The target, an XRE family transcriptional regulator from Enterobacterales: MSNNLNSNGYPEEMAEDIDLQRAERIKKAILGKFTYERMEELSGINIGTLKRIANAQRDAKISELEKIAEITQTDIFELIFGSSNSDIYDSSKRFFETRSKDAAQAAHFIIYNLRTLDDEDILCLGRVSSALQTATTSRKWDELFGKKKG

The starting design, a 67-residue minibinder: MTFEEFVEAALEKLRNRYPEDDDDFKKLLKEVEKLVLDFKKNGGSEEFYKQRVLDLIEAFMRKKANQ

Predicted structure:
């Protein structure tokens, strides 16, 4: 990957992905409970503005985000930054694209199965995944920097 | 939420994404602290200060994305 995500050296992908992802989160928060018309009534934000925000045609102001978050009962920083699980997945996706096919398949299988597991089983898989990642990191460390560097 | 609450919540979200020993993250924390102290001393619009903090955070995140 180039220093800037984009092969042209311009950070277009990251900047657009943040805006597009934020807009999608806002859209889902609104439309998950309401219509744009109802959100206009509840928030006082013009319906054209709501649609432009939701389609990444205009940045939302903080006051608009606070209103939307309050009305939709969402965490404003989940709207702004996204969830930590989403960020972890995005980092892991890029990381696994540089990994072996088997490691990428294992990650994909785990993520796919999260959709059907209850909370207890998801927590168990999280511990297993962390333990496996930690063990792999420890083995690589010992191979590179073991006590006998000869 | 108050400006200080906004700052604390925003930084908590960032700590979940970035290591605390990152040099750029440390610089961000220092700049945000300056804004918090300025707000406590001079007052003013919470919306204005929230936006300035968010601008700093977005600049930091854009910088990290370019690395």

The site centres on a hydrophobic patch formed by target Ile62, Phe77, Ile80 and Phe81, bordered by charged residues such as Arg22 and Glu66. The binder meets it with helices 1 and 3. All structures and binding outcomes here come from computation rather than experiment. Each candidate makes replacements in the working design, the best binder so far, and is compared with it.

What does Asn66Ser, at the end of helix 3, do to predicted binding?

Result: It is essentially unchanged, and the starting design stays. Asn66 rests against target Pro11, whereas serine finds no lasting partner and the pose shifts. That contact appears dispensable.

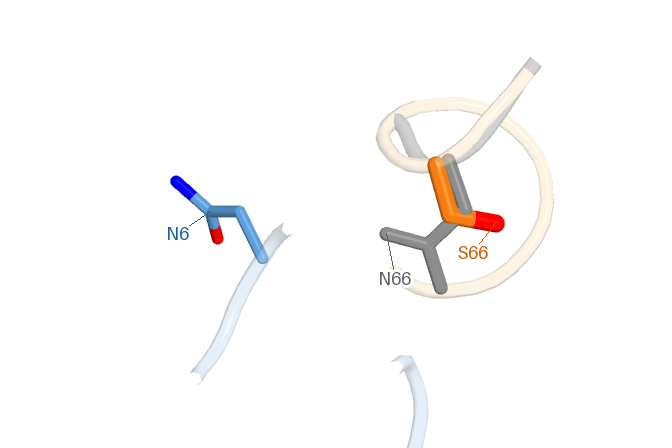
Asn66Ser near target Asn6, with the old binder overlaid on the new pose, the old side chain gray, the new one orange and the target residue blue. In every panel, a dashed line is a polar contact in that particular model; the text counts only contacts that most of the models share.

How does Phe6Leu/Glu47Gln, in helices 1 and 3, compare?

Result: This candidate is far inferior by the score and is dropped. Phe6 lies against target Ile62 and Phe77, while binder Glu47 hydrogen-bonds to the backbone of target Ser63. The candidate cannot be placed reliably, so neither replacement can be singled out.

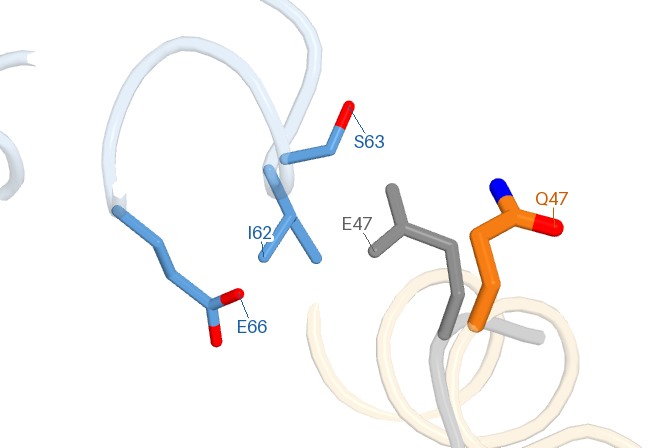
Glu47Gln beside target Ile62, Ser63 and Glu66.

What follows from Leu54Phe in helix 3?

Result: It is predicted to boost binding greatly, and this becomes the working design. Leucine contacts target Ile62, Ile80 and Phe81; phenylalanine contacts Ile62, Leu65 and Ile80. The binder also shifts, bringing its Glu8 to target Trp141 and its Ala10 to target Phe81, while its Lys13 loses a salt bridge to target Asp75. The gain may reflect this reseating as much as the ring itself.

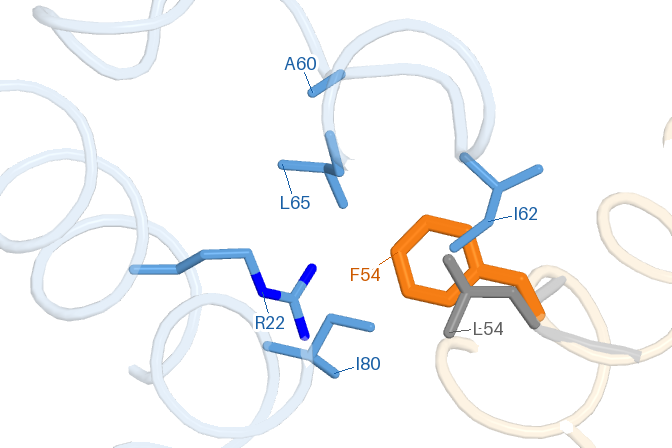
Leu54Phe among target Ile62, Leu65 and Ile80.

How does Leu14Tyr/Tyr18Ala, in helix 1 and the following loop, fare?

Result: It is a much poorer predicted binder and is set aside. Leu14 sits against target Phe81, and binder Tyr18 only grazes target Arg94. A larger, more polar residue at 14 might fit the patch badly, but there is no dependable pose to show this, and both replacements could contribute.

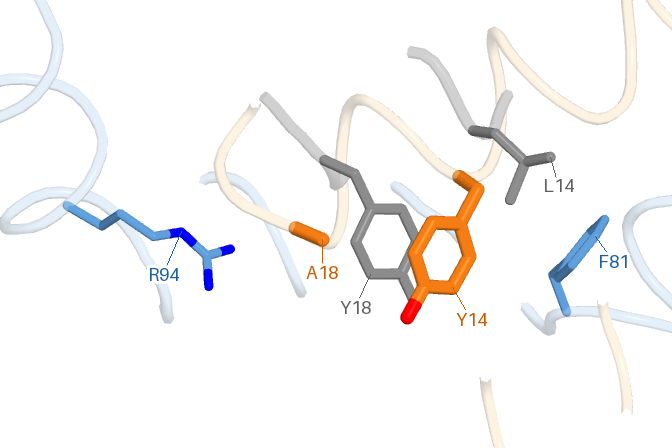
Leu14Tyr/Tyr18Ala with target Phe81 and Arg94.

What is the effect of Asp23Pro/Glu58Lys, in helices 2 and 3?

Result: The candidate is superior by the score, and both replacements carry forward. Position 23 has no stable target contact before or after. Glu58 forms a salt bridge with target Arg22 but lies near the acidic target residues Asp19 and Asp59. Lysine pairs with Asp59 and rests along Arg22, plausibly turning repulsion into attraction.

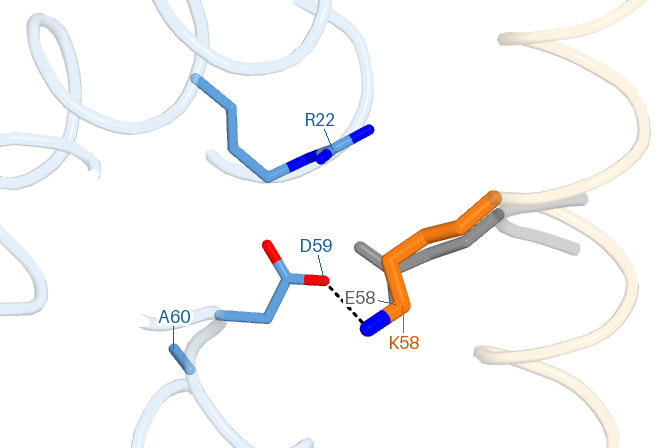
Glu58Lys beside target Arg22, Asp59 and Ala60.

Where does Arg15Trp/Phe54Ile, in helices 1 and 3, rank?

Result: It is inferior by the score and is not kept. Arg15 only brushes the target, whereas tryptophan leans on target Thr137 and Lys140. Binder Ile54 touches target Ile80 and Phe81 but gives up Ile62 and Leu65, and the pose moves. Branching near the backbone may suit position 54 poorly, though the replacements are not separated.

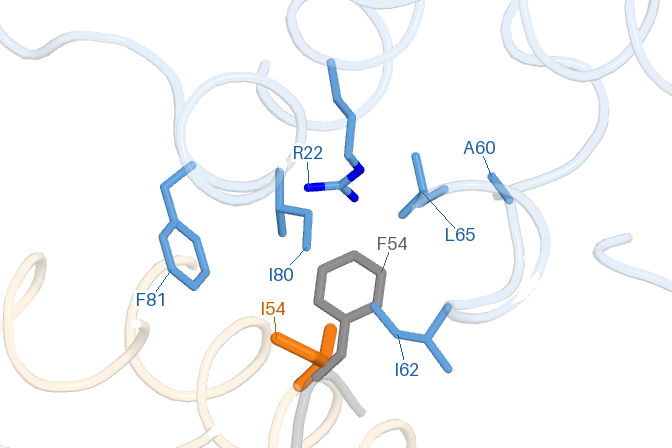
Phe54Ile among target Ile62, Leu65, Ile80 and Phe81.

What happens with Arg17Tyr, at the end of helix 1?

Result: The replacement is predicted to diminish binding sharply, so Arg17 stays. Arginine lies against target Phe81 and hydrogen-bonds to its backbone. Tyrosine loses both interactions and makes a backbone hydrogen bond with target Arg94 instead. Arginine's long, flexible chain and hydrogen-donating tip probably suit this spot.

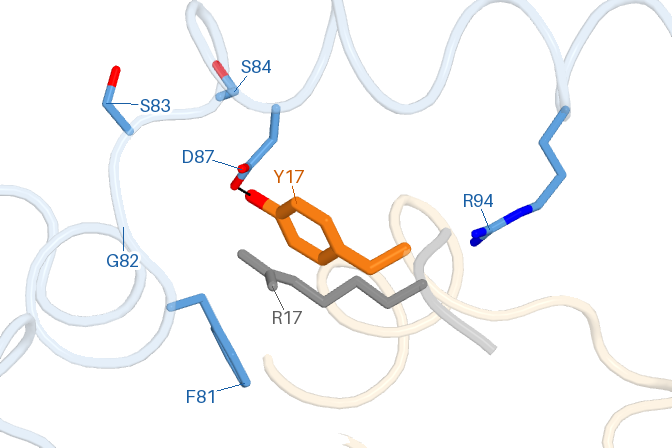
Arg17Tyr near target Phe81, Gly82 and Arg94.

How does Phe6Ile/Asn66Ser, near the two ends of the binder, perform?

Result: This is a far poorer predicted binder and is discarded. Phe6 nestles against target Ile62, Phe77 and Ile80, a surface isoleucine hardly reaches. Ser66 loses only a glancing contact with target Glu16. Since Asn66Ser alone is neutral in the starting design, loss of the ring is the likelier cause.

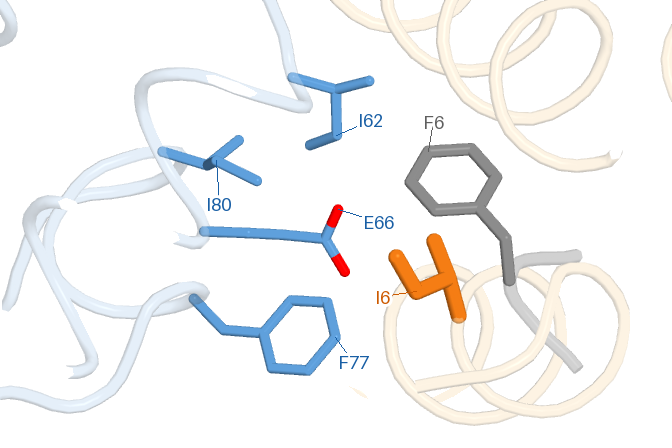
Phe6Ile with target Ile62, Glu66, Phe77 and Ile80.

What comes of Leu37Phe/Arg62Phe, in helices 2 and 3?

Result: The pair is predicted to diminish binding and is left behind. Neither residue at 37 holds a target contact. Binder Arg62 forms salt bridges with target Asp19 and Asp59, despite nearby target Arg22, whereas phenylalanine simply leans on target Asp17. Losing those charge pairs may explain the decline.

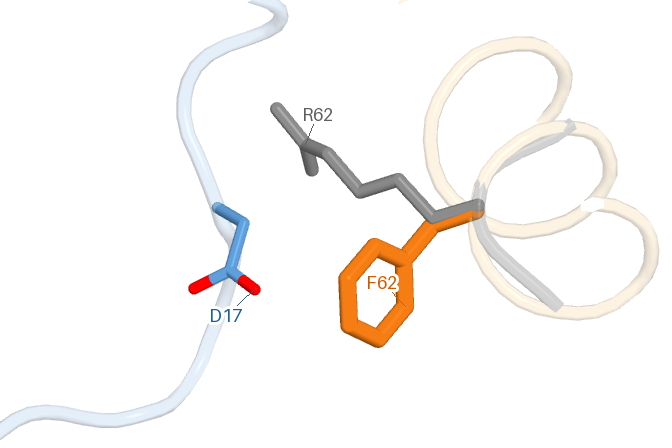
Arg62Phe beside target Asp17.

How does Asn16Arg in helix 1 compare?

Result: The two designs are about level by the score, and Asn16 remains. Neither side chain engages the target consistently, so the added charge seems to have no partner.

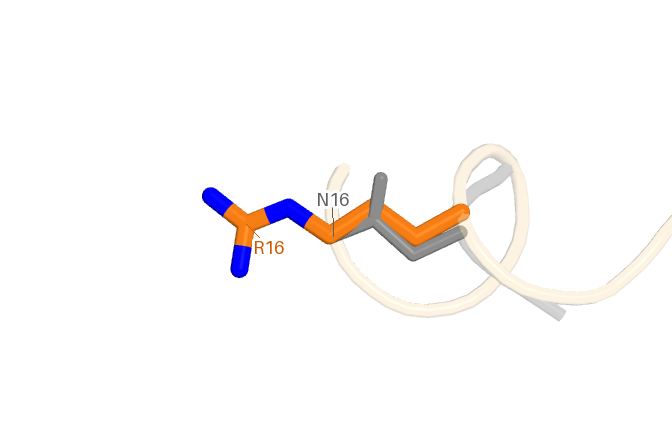
Asn16Arg, with no target residue close enough to draw.

What does Phe54Leu in helix 3 do?

Result: Predicted binding holds about steady, and the working design keeps Phe54. Leucine loses target Leu65 but retains Ile62 and Ile80, while binder Lys58 gains a hydrogen bond to the backbone of target Ala60. Phenylalanine's earlier advantage therefore seems to depend on context: with Pro23 and Lys58 present, leucine suffices.

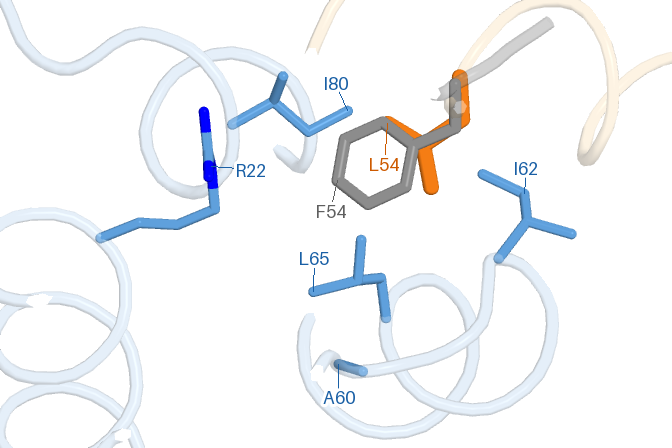
Phe54Leu among target Ala60, Ile62, Leu65 and Ile80.

Where does Arg17Gln/Lys40Asn, in helices 1 and 2, stand?

Result: By the score it is far inferior, and it is dropped. Gln17 only skims target Phe81 and lacks arginine's hydrogen bond to its backbone. Binder position 40 gives up just a faint contact with target Lys149. Together with Arg17Tyr, this points to position 17 as the probable cause.

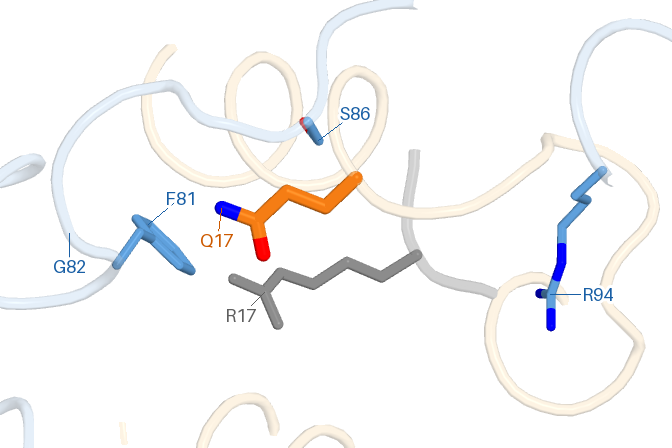
Arg17Gln near target Phe81, Gly82, Ser86 and Arg94.

What follows from Tyr18Phe, in the loop after helix 1?

Result: The candidate is a comparable predicted binder, and Tyr18 is retained. A marginal contact with target Arg94 disappears and the pose shifts, suggesting that the hydroxyl contributes little.

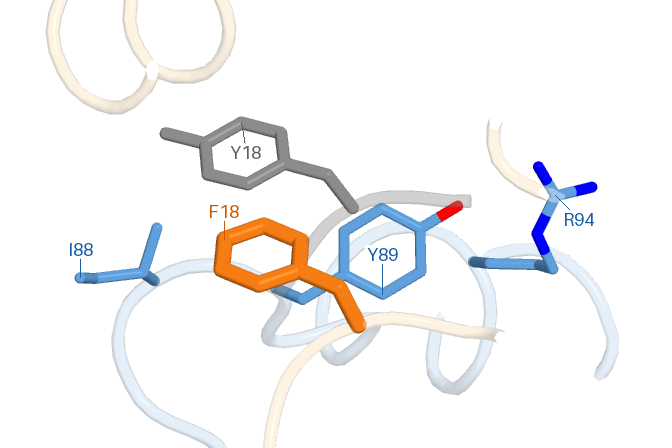
Tyr18Phe with target Ile88, Tyr89 and Arg94.

How does Lys50Phe in helix 3 fare?

Result: It is predicted to diminish binding greatly, so Lys50 stays. Lysine lies against target Ile62 and forms a salt bridge with target Glu66. Phenylalanine cannot supply that charge and may be too bulky, although the candidate yields no trustworthy pose to inspect.

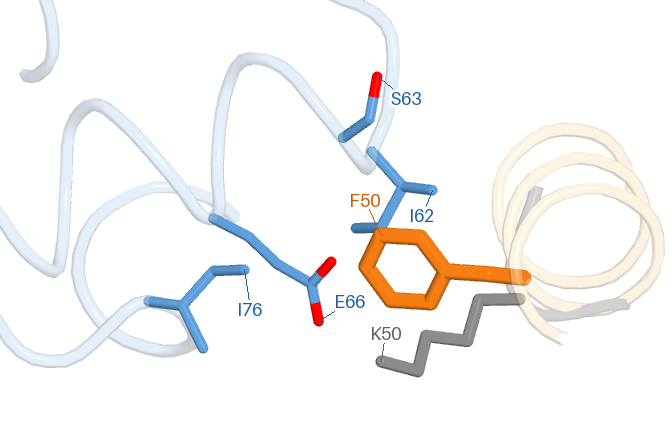
Lys50Phe beside target Ile62, Ser63, Glu66 and Ile76.

What is the effect of Lys58Glu in helix 3?

Result: It makes a poorer predicted binder, and lysine is kept. Glutamate regains the salt bridge with target Arg22 but again faces target Asp19 and Asp59, losing lysine's pairing with the latter. Because binder Pro23 is still present, this reversal isolates a benefit from Lys58.

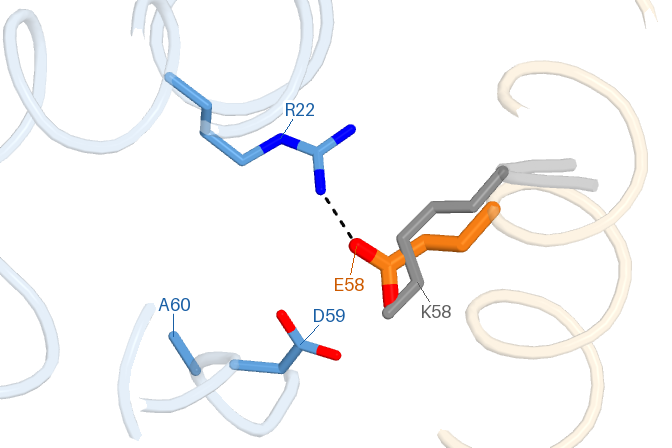
Lys58Glu beside target Arg22, Asp59 and Ala60.

What happens with Leu11Phe/Glu47Asp, in helices 1 and 3?

Result: The candidate is roughly equal by the score, and the working design stands. Position 11 loses its contact with target Phe145. The shorter acid at 47 loses a hydrogen bond to target Ser63 and sits near the like charge of target Glu66. The pose shifts, but the contacts do not explain why these losses are tolerated.

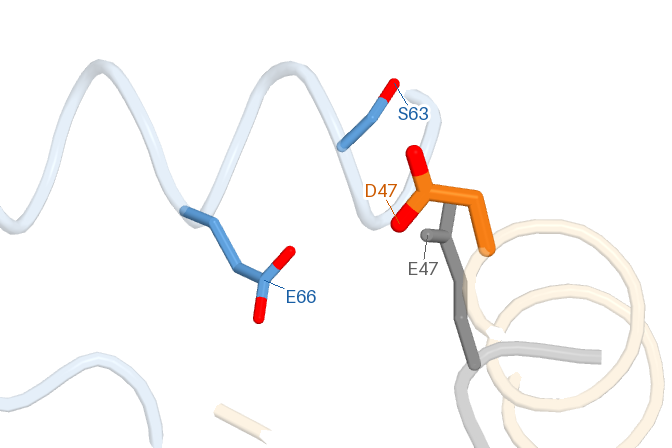
Glu47Asp near target Ser63 and Glu66.

The best design overall carries Asp23Pro/Leu54Phe/Glu58Lys and is a far better predicted binder than the start, with a confidently modelled interface: MTFEEFVEAALEKLRNRYPEDDPDFKKLLKEVEKLVLDFKKNGGSEEFYKQRVFDLIKAFMRKKANQ

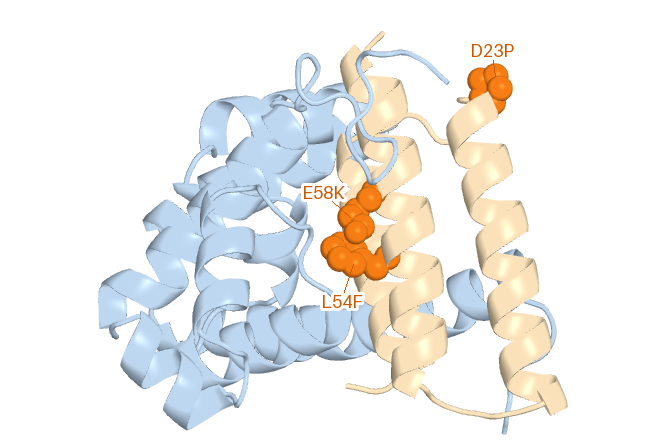
The final complex, with the target pale blue, the binder pale orange and the side chains changed by Asp23Pro/Leu54Phe/Glu58Lys as orange spheres.

The predictions favor a binder that covers the target's hydrophobic patch and matches the charges around it. Binder position 6 prefers phenylalanine, spanning target Ile62, Phe77 and Ile80. Position 54 suits a hydrophobic side chain that reaches target Ile62 and Ile80, either phenylalanine or, in the final context, leucine. Binder Leu14, Ile57 and Met61 surround target Phe81, and binder Arg17 adds a hydrogen bond to its backbone.

At the rim, the predictions favor positive side chains on helix 3: Lys50 for target Glu66, Lys58 for target Asp59, and probably Arg62 for target Asp19 and Asp59. Binder positions 16 and 66 tolerate the replacements tried alone, and 18 accepts phenylalanine. The changes to avoid are an acid at 58, an aromatic ring in place of Arg17 or Lys50 and, on less direct evidence, a smaller aliphatic residue at 6.